# Designing a minibinder against a Hyphomicrobiales cupin

A lysine stood out at this site: a long, positively charged side chain on a strand otherwise lined with leucine and isoleucine. It belonged to the target, a cupin domain-containing protein from Hyphomicrobiales, of which the sequence below may be a single domain.

Target: MSLVDIDQATAWDPRLDAIAAAPGNHHVLYEDDVIRVLSVTVAPGESEPVHHHRWPSVFVIDRLAKLRDFDGEGNEIALPFPATFDMPLILKLPPQPAHAVRNEDVVAVHGTRIEFKQGFPK

Starting binder: ERERRRIIDPDDLRDLLRELIEFLKELGGDEVNFNGGPMEVYSVSGEGGEKLAELLAKLIRLIIRERERER

A model of the two together, with the target as the first chain:
């Protein structure tokens, strides 16, 4: 097993990092060598700029909305969220290549994203 | 230069993160294919949800407290 899978593909252009490309949607709450924690929001009717998340993460969504997701080429990506809206949704995610979310709802989506710079602990 | 007040112990944060990830492995969330690879989905209303909510709340409070210390 090689560690090249995390970062050696060099597909992670730093200009597309979430806080660089979508600074209106991603706000750093905390950062050190191990994690970066983001407050993530997309306002009603807003489309995010295209961005990626190079590190695996745990994403705690405390306010979900009707969303559509698109890859870096503009093709729609299916979102596999459950039907319930009234509970925190917790996602354990691999690194996400370039994408952009559009909020088609009348409420904002909000979540806290904990990115693991050294991968998930074993 | 004056040394800053001692921040929250980073080992406590790392221990909570490890506990969270290990607990998620125990729960075995719903795995789905998603853009970027396999994703796992968990709910606090599901099995083990109270413990999951407690871990997340502890983690978030610790992160917020650390952020306020840095201000």

Every structure and binding outcome here was computed from models, and none was measured.

In the 71-residue starting design, the binder's second strand paired with the target's strand at Ile90 and Lys92. Its first helix lay against the target's Ile35 and Phe116, and its second reached from Ile90 to Tyr30. A script chose mutations, and each candidate was built on the running best and compared with it.

## Candidate 1

The variant carrying p.Met39Val and p.Ile63Lys was predicted to bind less tightly than the running best, at this point the starting design.

On the binder's second strand, Met39 had touched the target's Pro80, Leu91 and Leu93, and the shorter valine no longer reached Pro80. In the second helix, Lys63 kept the target's Tyr30 but lost Val37. Either loss of hydrophobic contact could have mattered, despite small gains elsewhere.

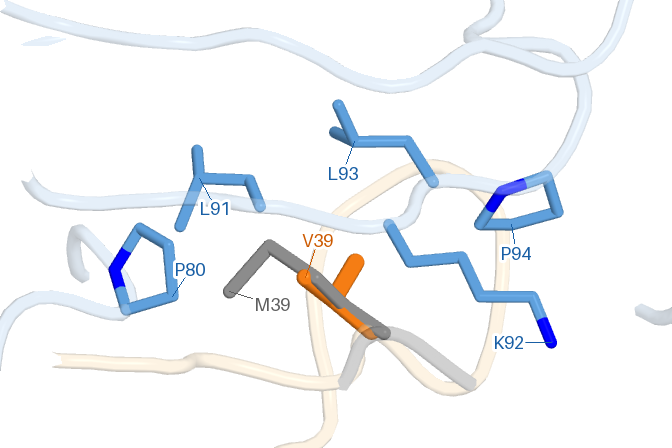
The p.Met39Val site near Pro80, Leu91 and Leu93, with the old side chain in gray, the new one in orange and target residues in blue. Here and below, any dashes link polar atoms that lie close in one sampled model; some don't hold up in repeat predictions, and the text doesn't count them.

## Candidate 2

The p.Glu40Asp, p.Tyr42Trp and p.Glu66Met form of the binder had a weaker predicted grip on the target.

The backbone hydrogen bonds pairing the strands survived. However, Asp40, a carbon shorter than glutamate, lost both the packing and the salt bridge with the target's Lys92. Trp42 added contact with that lysine, while Met66 stayed against the target's Tyr30. The shorter reach at position 40 was one plausible cost.

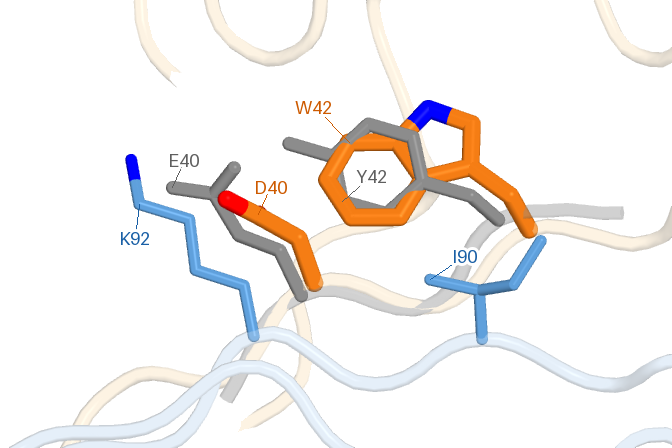
The p.Tyr42Trp and p.Glu40Asp sites beside the target's Ile90 and Lys92.

## Candidate 3

When p.Pro38Asp, p.Val41Trp and p.Ser43Phe were introduced, predicted binding was greatly weakened.

The binder could not be placed reliably. Its Val41 had rested on the target's Leu91, whereas Pro38 only grazed the target and Ser43 had no consistent contact. Two large aromatic rings in and just after the pairing strand may have crowded it.

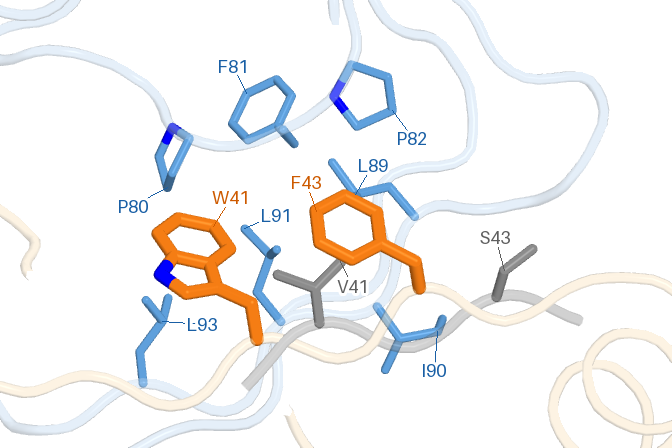
The p.Val41Trp and p.Ser43Phe sites with the target's Pro80 to Pro82 and Leu89 to Leu91.

## Candidate 4

One would expect the p.Leu17Phe, p.Leu59Ile and p.Ile63Tyr variant to bind more weakly than the running best.

In the first helix, Phe17 kept the target's Ile35 and Phe116 and added Ile114. In the second, Ile59 lost its hold on that same Ile114, and Tyr63 traded the target's Val37 for Leu29. Larger rings apparently did not make up for the disturbed packing.

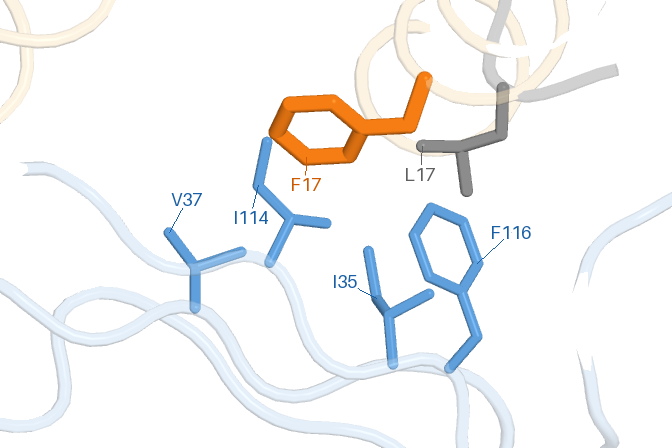
The p.Leu17Phe site among the target's Ile35, Val37, Ile114 and Phe116.

## Candidate 5

With p.Leu13Asn and p.Leu56Gly on the binder, predicted affinity fell far below that of the running best.

No dependable complex emerged. Leu13 had covered the target's Tyr30 and Ile35, and Leu56 its Val60 and Ile90. Asparagine is a polar partner for such a greasy surface, while glycine removes the side chain and tends to destabilize helices, so either could have been responsible.

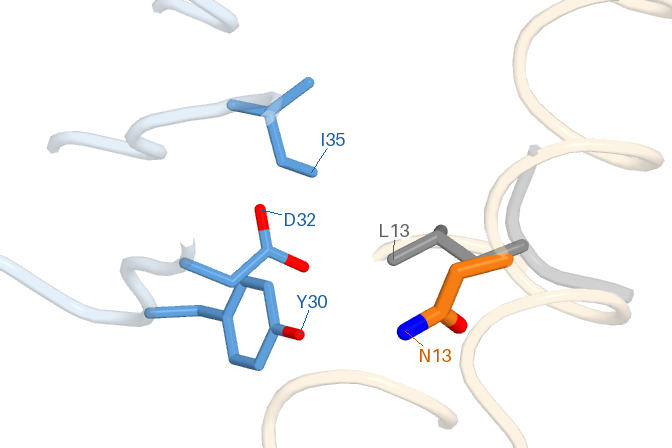
The p.Leu13Asn site near the target's Tyr30, Asp32 and Ile35.

## Candidate 6

The p.Leu17Tyr and p.Ile63Val variant's computed affinity decreased sharply.

Its position on the target was uncertain. Tyrosine brought bulk and a hydroxyl to a position that had packed against the target's Ile35 and Phe116, and valine shortened the side chain facing Tyr30 and Val37. Both helices may have fitted less well.

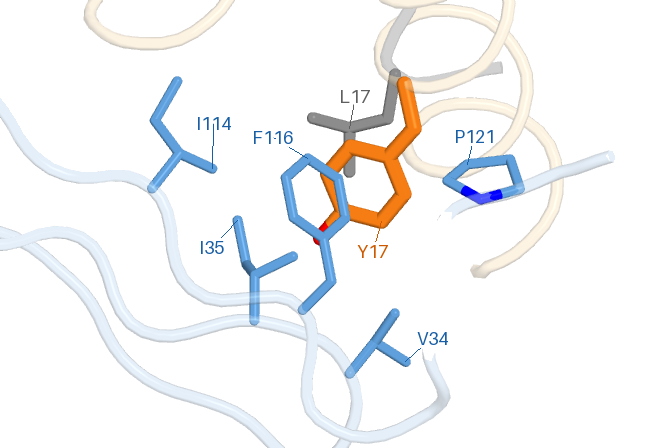
The p.Leu17Tyr site near the target's Ile35, Ile114 and Phe116.

## Candidate 7

The variant with p.Leu24Arg and p.Ile63Thr was predicted to bind much less tightly than the running best.

The modelling settled on no clear arrangement. Leu24, in the first helix, had lightly brushed the target's Val58 and Lys92, so arginine risked putting like charges together. Threonine made position 63 smaller and more polar, probably a poorer match for the target's Tyr30 and Val37.

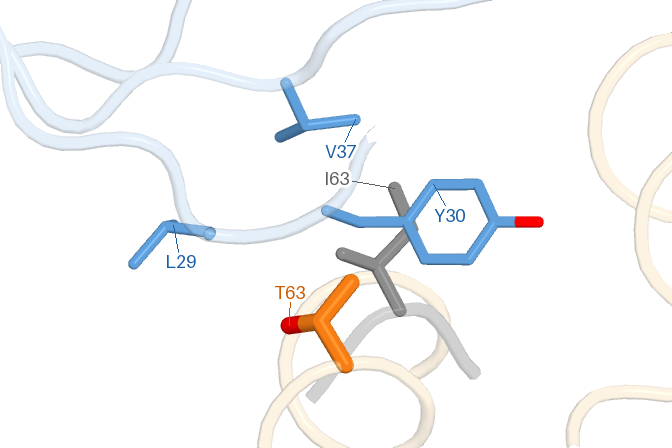
The p.Ile63Thr site facing the target's Leu29, Tyr30 and Val37.

## Candidate 8

The p.Pro38Val, p.Glu40Gln and p.Gly49Arg form gripped the target more tightly in the prediction and became the running best.

Gly49, in the second helix, had made no lasting contact. Arg49 formed a salt bridge with the target's Asp86, hydrogen-bonded to the backbone of Met87 and lay against Pro88. Val38 made only glancing contact.

Gln40 gave up the salt bridge to the target's Lys92 but kept the packing and backbone hydrogen bond, suggesting that length mattered more than charge there. The arginine was an appealing explanation for the gain, though it was not tested alone.

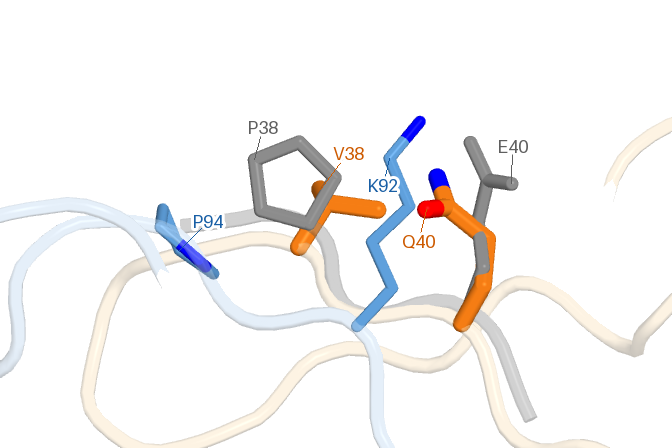
The p.Glu40Gln and p.Pro38Val sites beside the target's Lys92 and Pro94.

## Candidate 9

Introducing p.Ile21Val and p.Tyr42Phe into the running best weakened predicted binding.

In the first helix, Val21 kept the target's Pro121 but exchanged Phe120 for Phe116. Phe42 retained the strand pairing and packing at the target's Ile90 and, like the earlier tryptophan, also touched Lys92. The contacts did not clearly explain the decline.

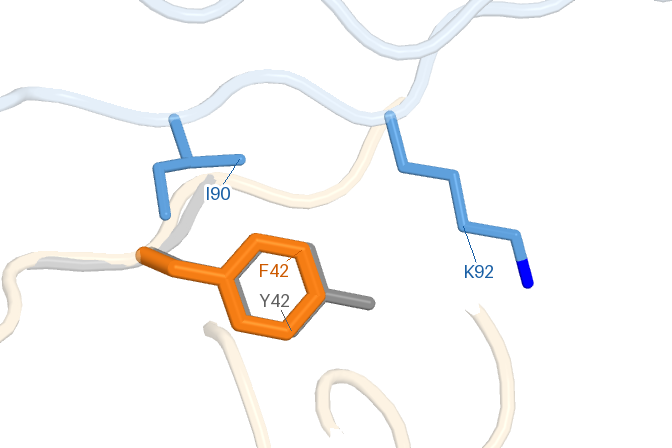
The p.Tyr42Phe site beside the target's Ile90 and Lys92.

## Candidate 10

One would expect the p.Gly36Asp and p.Gly48Asp variant to bind far more weakly than the running best.

Neither glycine had held a steady contact. Asp36, in a binder loop, gained a salt bridge with the target's Lys92, while Asp48 in the second helix found no partner. The binder's Phe34 lost the target's Leu79, but that seemed too little to explain so large a drop.

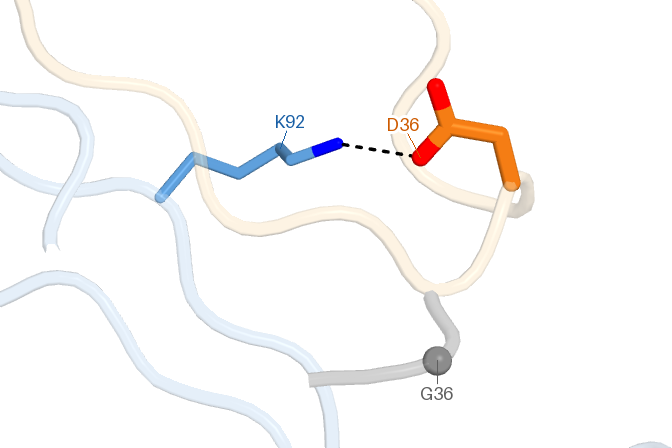
The p.Gly36Asp site near the target's Lys92, with the old binder laid onto the new pose.

## Candidate 11

With p.Leu13Ala and p.Gly36Asp, predicted affinity rose above that of the running best, and both mutations were carried forward.

Ala13 kept the target's Ile35 and added Val34. Farther along the first helix, the binder's Leu20 and Ile21 gained the target's Ile114 and Phe116, respectively, although some contacts elsewhere were lost. A small, helix-friendly side chain may have let this helix settle differently.

Asp36 again paired with the target's Lys92. Its presence in an improved design pointed to Asp48 as the likelier problem in the previous candidate.

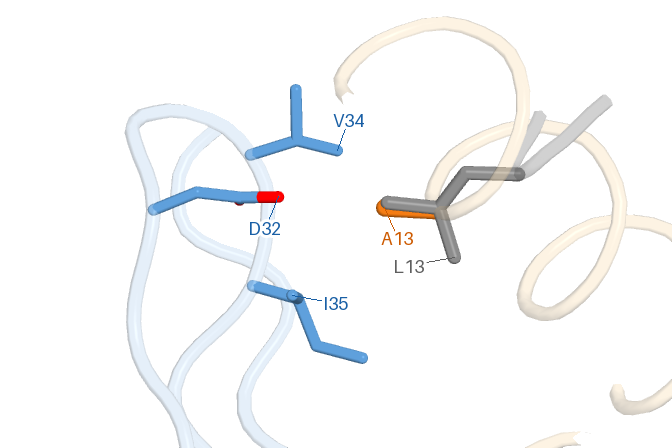
The p.Leu13Ala site near the target's Asp32, Val34 and Ile35.

## Candidate 12

The p.Leu24Tyr and p.Ser43Val variant's predicted affinity decreased steeply.

No trustworthy pose was found. In the running best, Leu24 packed against the target's Ile90, while Ser43 touched Phe85 and hydrogen-bonded to the backbone of Asp86. Tyrosine may have been too large, and valine lacked a hydroxyl for side-chain hydrogen bonding.

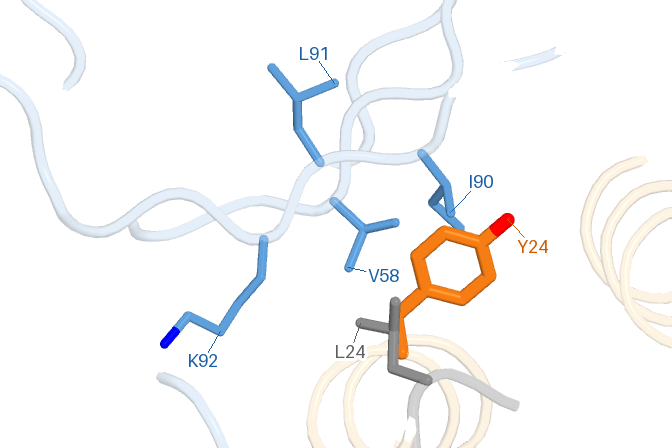
The p.Leu24Tyr site near the target's Val58, Ile90 and Lys92, with the variant laid onto the earlier design's pose.

## Candidate 13

The variant carrying p.Leu17Ile and p.Arg49Ser was predicted to bind far less tightly than the running best.

Its placement was unreliable. Serine was probably too short to reproduce Arg49's hydrogen bond to the backbone of the target's Met87. Isoleucine branches closer to the backbone than leucine, which may have spoiled the fit against the target's Ile35 and Phe116.

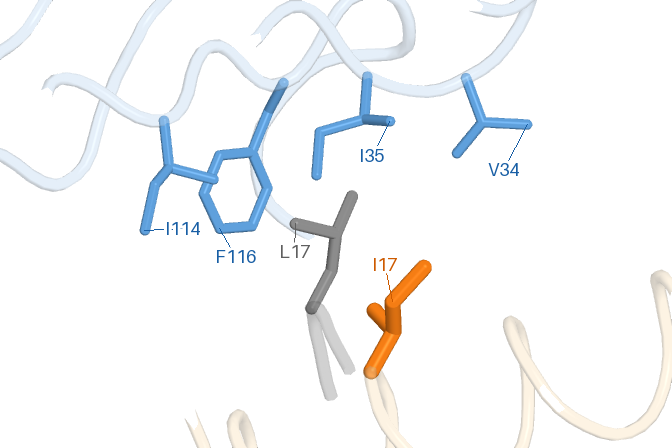
The p.Leu17Ile site near the target's Ile35 and Phe116, with the variant laid onto the earlier design's pose.

## Candidate 14

The p.Pro10Val and p.Asn35Tyr form had a looser modelled grip on the target.

Both positions had made only faint contact. Val10, in the first helix, now packed on the target's Val34, and Tyr35, in a loop, on Ile77 and Pro97. Among other shifts, the binder's Asn33 lost a backbone hydrogen bond to the target's Lys92, and its Phe23 left Ile90. These changes gave no clear reason for the result.

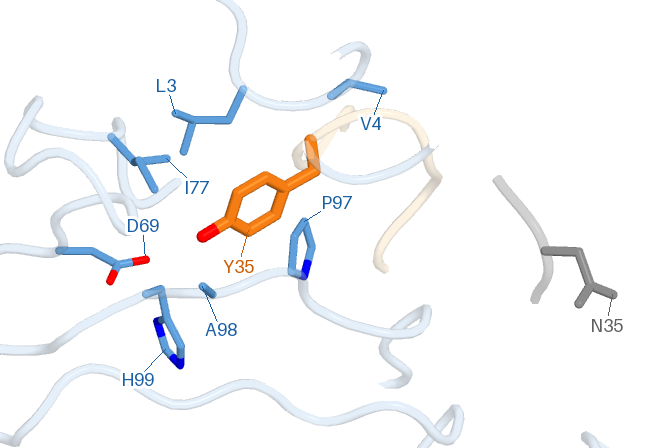
The p.Asn35Tyr site near the target's Ile77 and Pro97, with the old binder laid onto the new pose.

## Candidate 15

When p.Pro10Ile and p.Val41Thr were introduced, predicted binding improved, and this candidate became the running best.

Where proline had just brushed the target's Val34, Ile10 packed along the loop formed by Asp32, Asp33 and Val34. Thr41 kept the target's Leu91 but gave up Pro80, Phe81, Pro82 and Leu89. The binder's Lys25 also gained a hydrogen bond to the backbone of the target's Lys122.

Asn33 and Phe23 lost the same contacts as in the previous candidate, so those losses did not rule out a gain. Isoleucine's wider reach may have helped, but its effect could not be separated from threonine's.

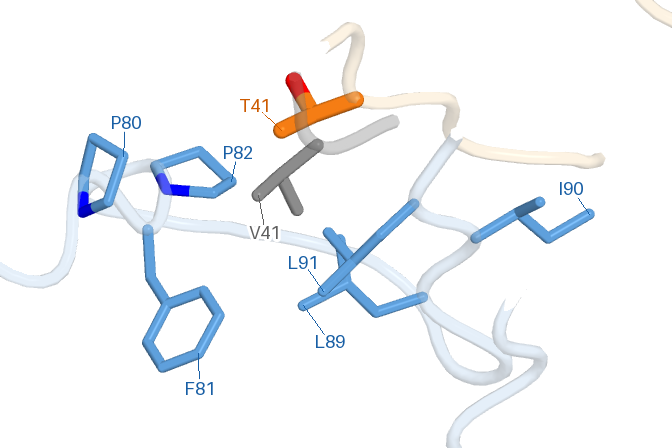
The p.Val41Thr site with the target's Pro80 to Pro82 and Leu89 to Leu91.

## Candidate 16

One would expect the p.Leu20Tyr, p.Met39Ile and p.Leu52Phe variant to bind much more weakly than the running best.

The prediction left the binder without a convincing position. Leu20 had met the target's Val58, and Leu52 its Ile90, so aromatic rings may have overfilled these spaces. Isoleucine also lacked the flexible reach of Met39 across the target's Pro80, Leu91 and Leu93.

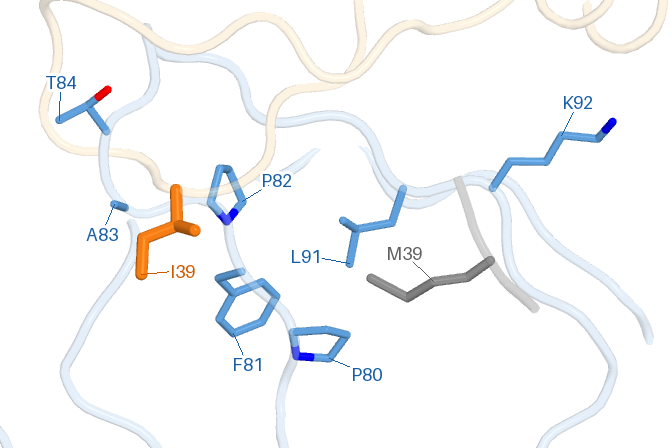
The p.Met39Ile site near the target's Pro80 and Leu91, with the variant laid onto the earlier design's pose.

## Candidate 17

With p.Met39Pro and p.Val44Phe on the binder, computed affinity dropped far below that of the running best.

The complex could not be modelled with confidence. Proline removed methionine's long side chain and constrained the backbone right beside Gln40, which paired with the target's Lys92. Phenylalanine added bulk to the loop where Val44 had touched the target's Ile90.

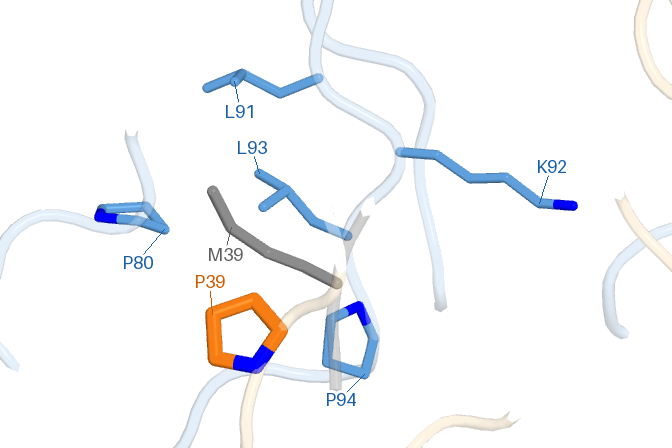
The p.Met39Pro site near the target's Pro80, Leu91 and Leu93.

## Candidate 18

The p.Ala13Val and p.Met39Pro variant's predicted affinity decreased greatly.

Again, no reliable pose emerged. Valine suits a helix less well than alanine and may have altered the contact with the target's Ile35. Still, Pro39 had now accompanied a large drop with different partner mutations, making it the stronger suspect.

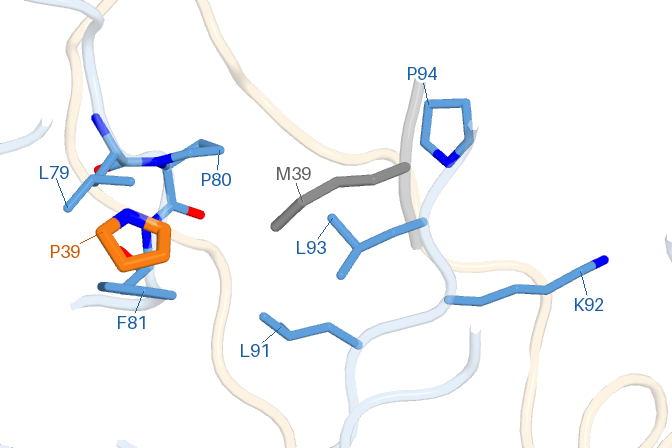
The p.Met39Pro site near the target's Pro80, Leu91 and Leu93, with the variant laid onto the earlier design's pose.

## The best design and what the target favored

Candidate 15 was the best overall, with a confidently modelled interface and far better predicted binding than the start. It carried p.Pro10Ile, p.Leu13Ala, p.Gly36Asp, p.Pro38Val, p.Glu40Gln, p.Val41Thr and p.Gly49Arg.

Final binder: ERERRRIIDIDDARDLLRELIEFLKELGGDEVNFNDGVMQTYSVSGEGREKLAELLAKLIRLIIRERERER

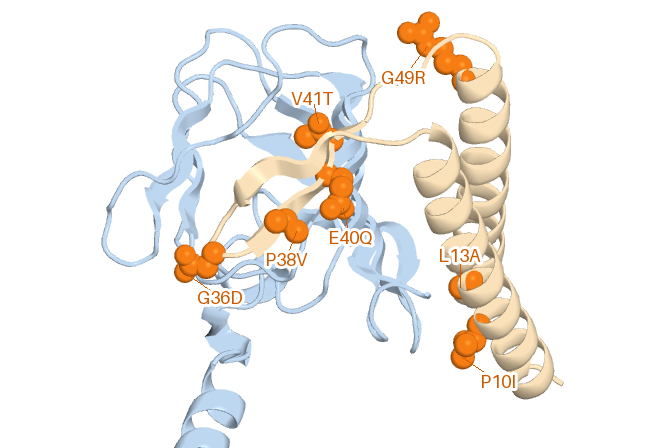
The whole final complex, with the target in pale blue, the binder in pale orange and side chains that differ from the start as orange spheres.

Because mutations always came in groups, preferences at single positions remained inferences. The predictions favored an intact pairing strand, with the binder's Gln40 and Tyr42 hydrogen-bonded through their backbones to the target's Lys92 and Ile90. Alongside them, they favored long, flexible Met39 over the target's Pro80, Leu91 and Leu93, and a compact residue at 41. The binder's Phe34 stayed on the same hydrophobic patch. A salt bridge to Lys92 appeared optional, since even Asp36's was not among the final contacts.

In the binder's helices, the predictions favored mostly aliphatic side chains. Ile10 covered the target's Asp32 to Val34 loop, small Ala13 met Ile35, and Leu17 and Ile21 lay against Phe116. The binder's Leu20, Leu24 and Leu52 covered the target's Val58 and Ile90, while its Leu59 and Ile63 reached Val37, Ile114 and Leu29. Long, polar Arg49 and Lys25 added hydrogen bonds to the target's backbone.

The predictions argued against proline or branched replacements at binder position 39, aromatic bulk at 17, 20, 24, 41 or 52, and aspartate at 48. They also disfavored glycine at 56 and every replacement tried for Leu17, Tyr42 or Ile63.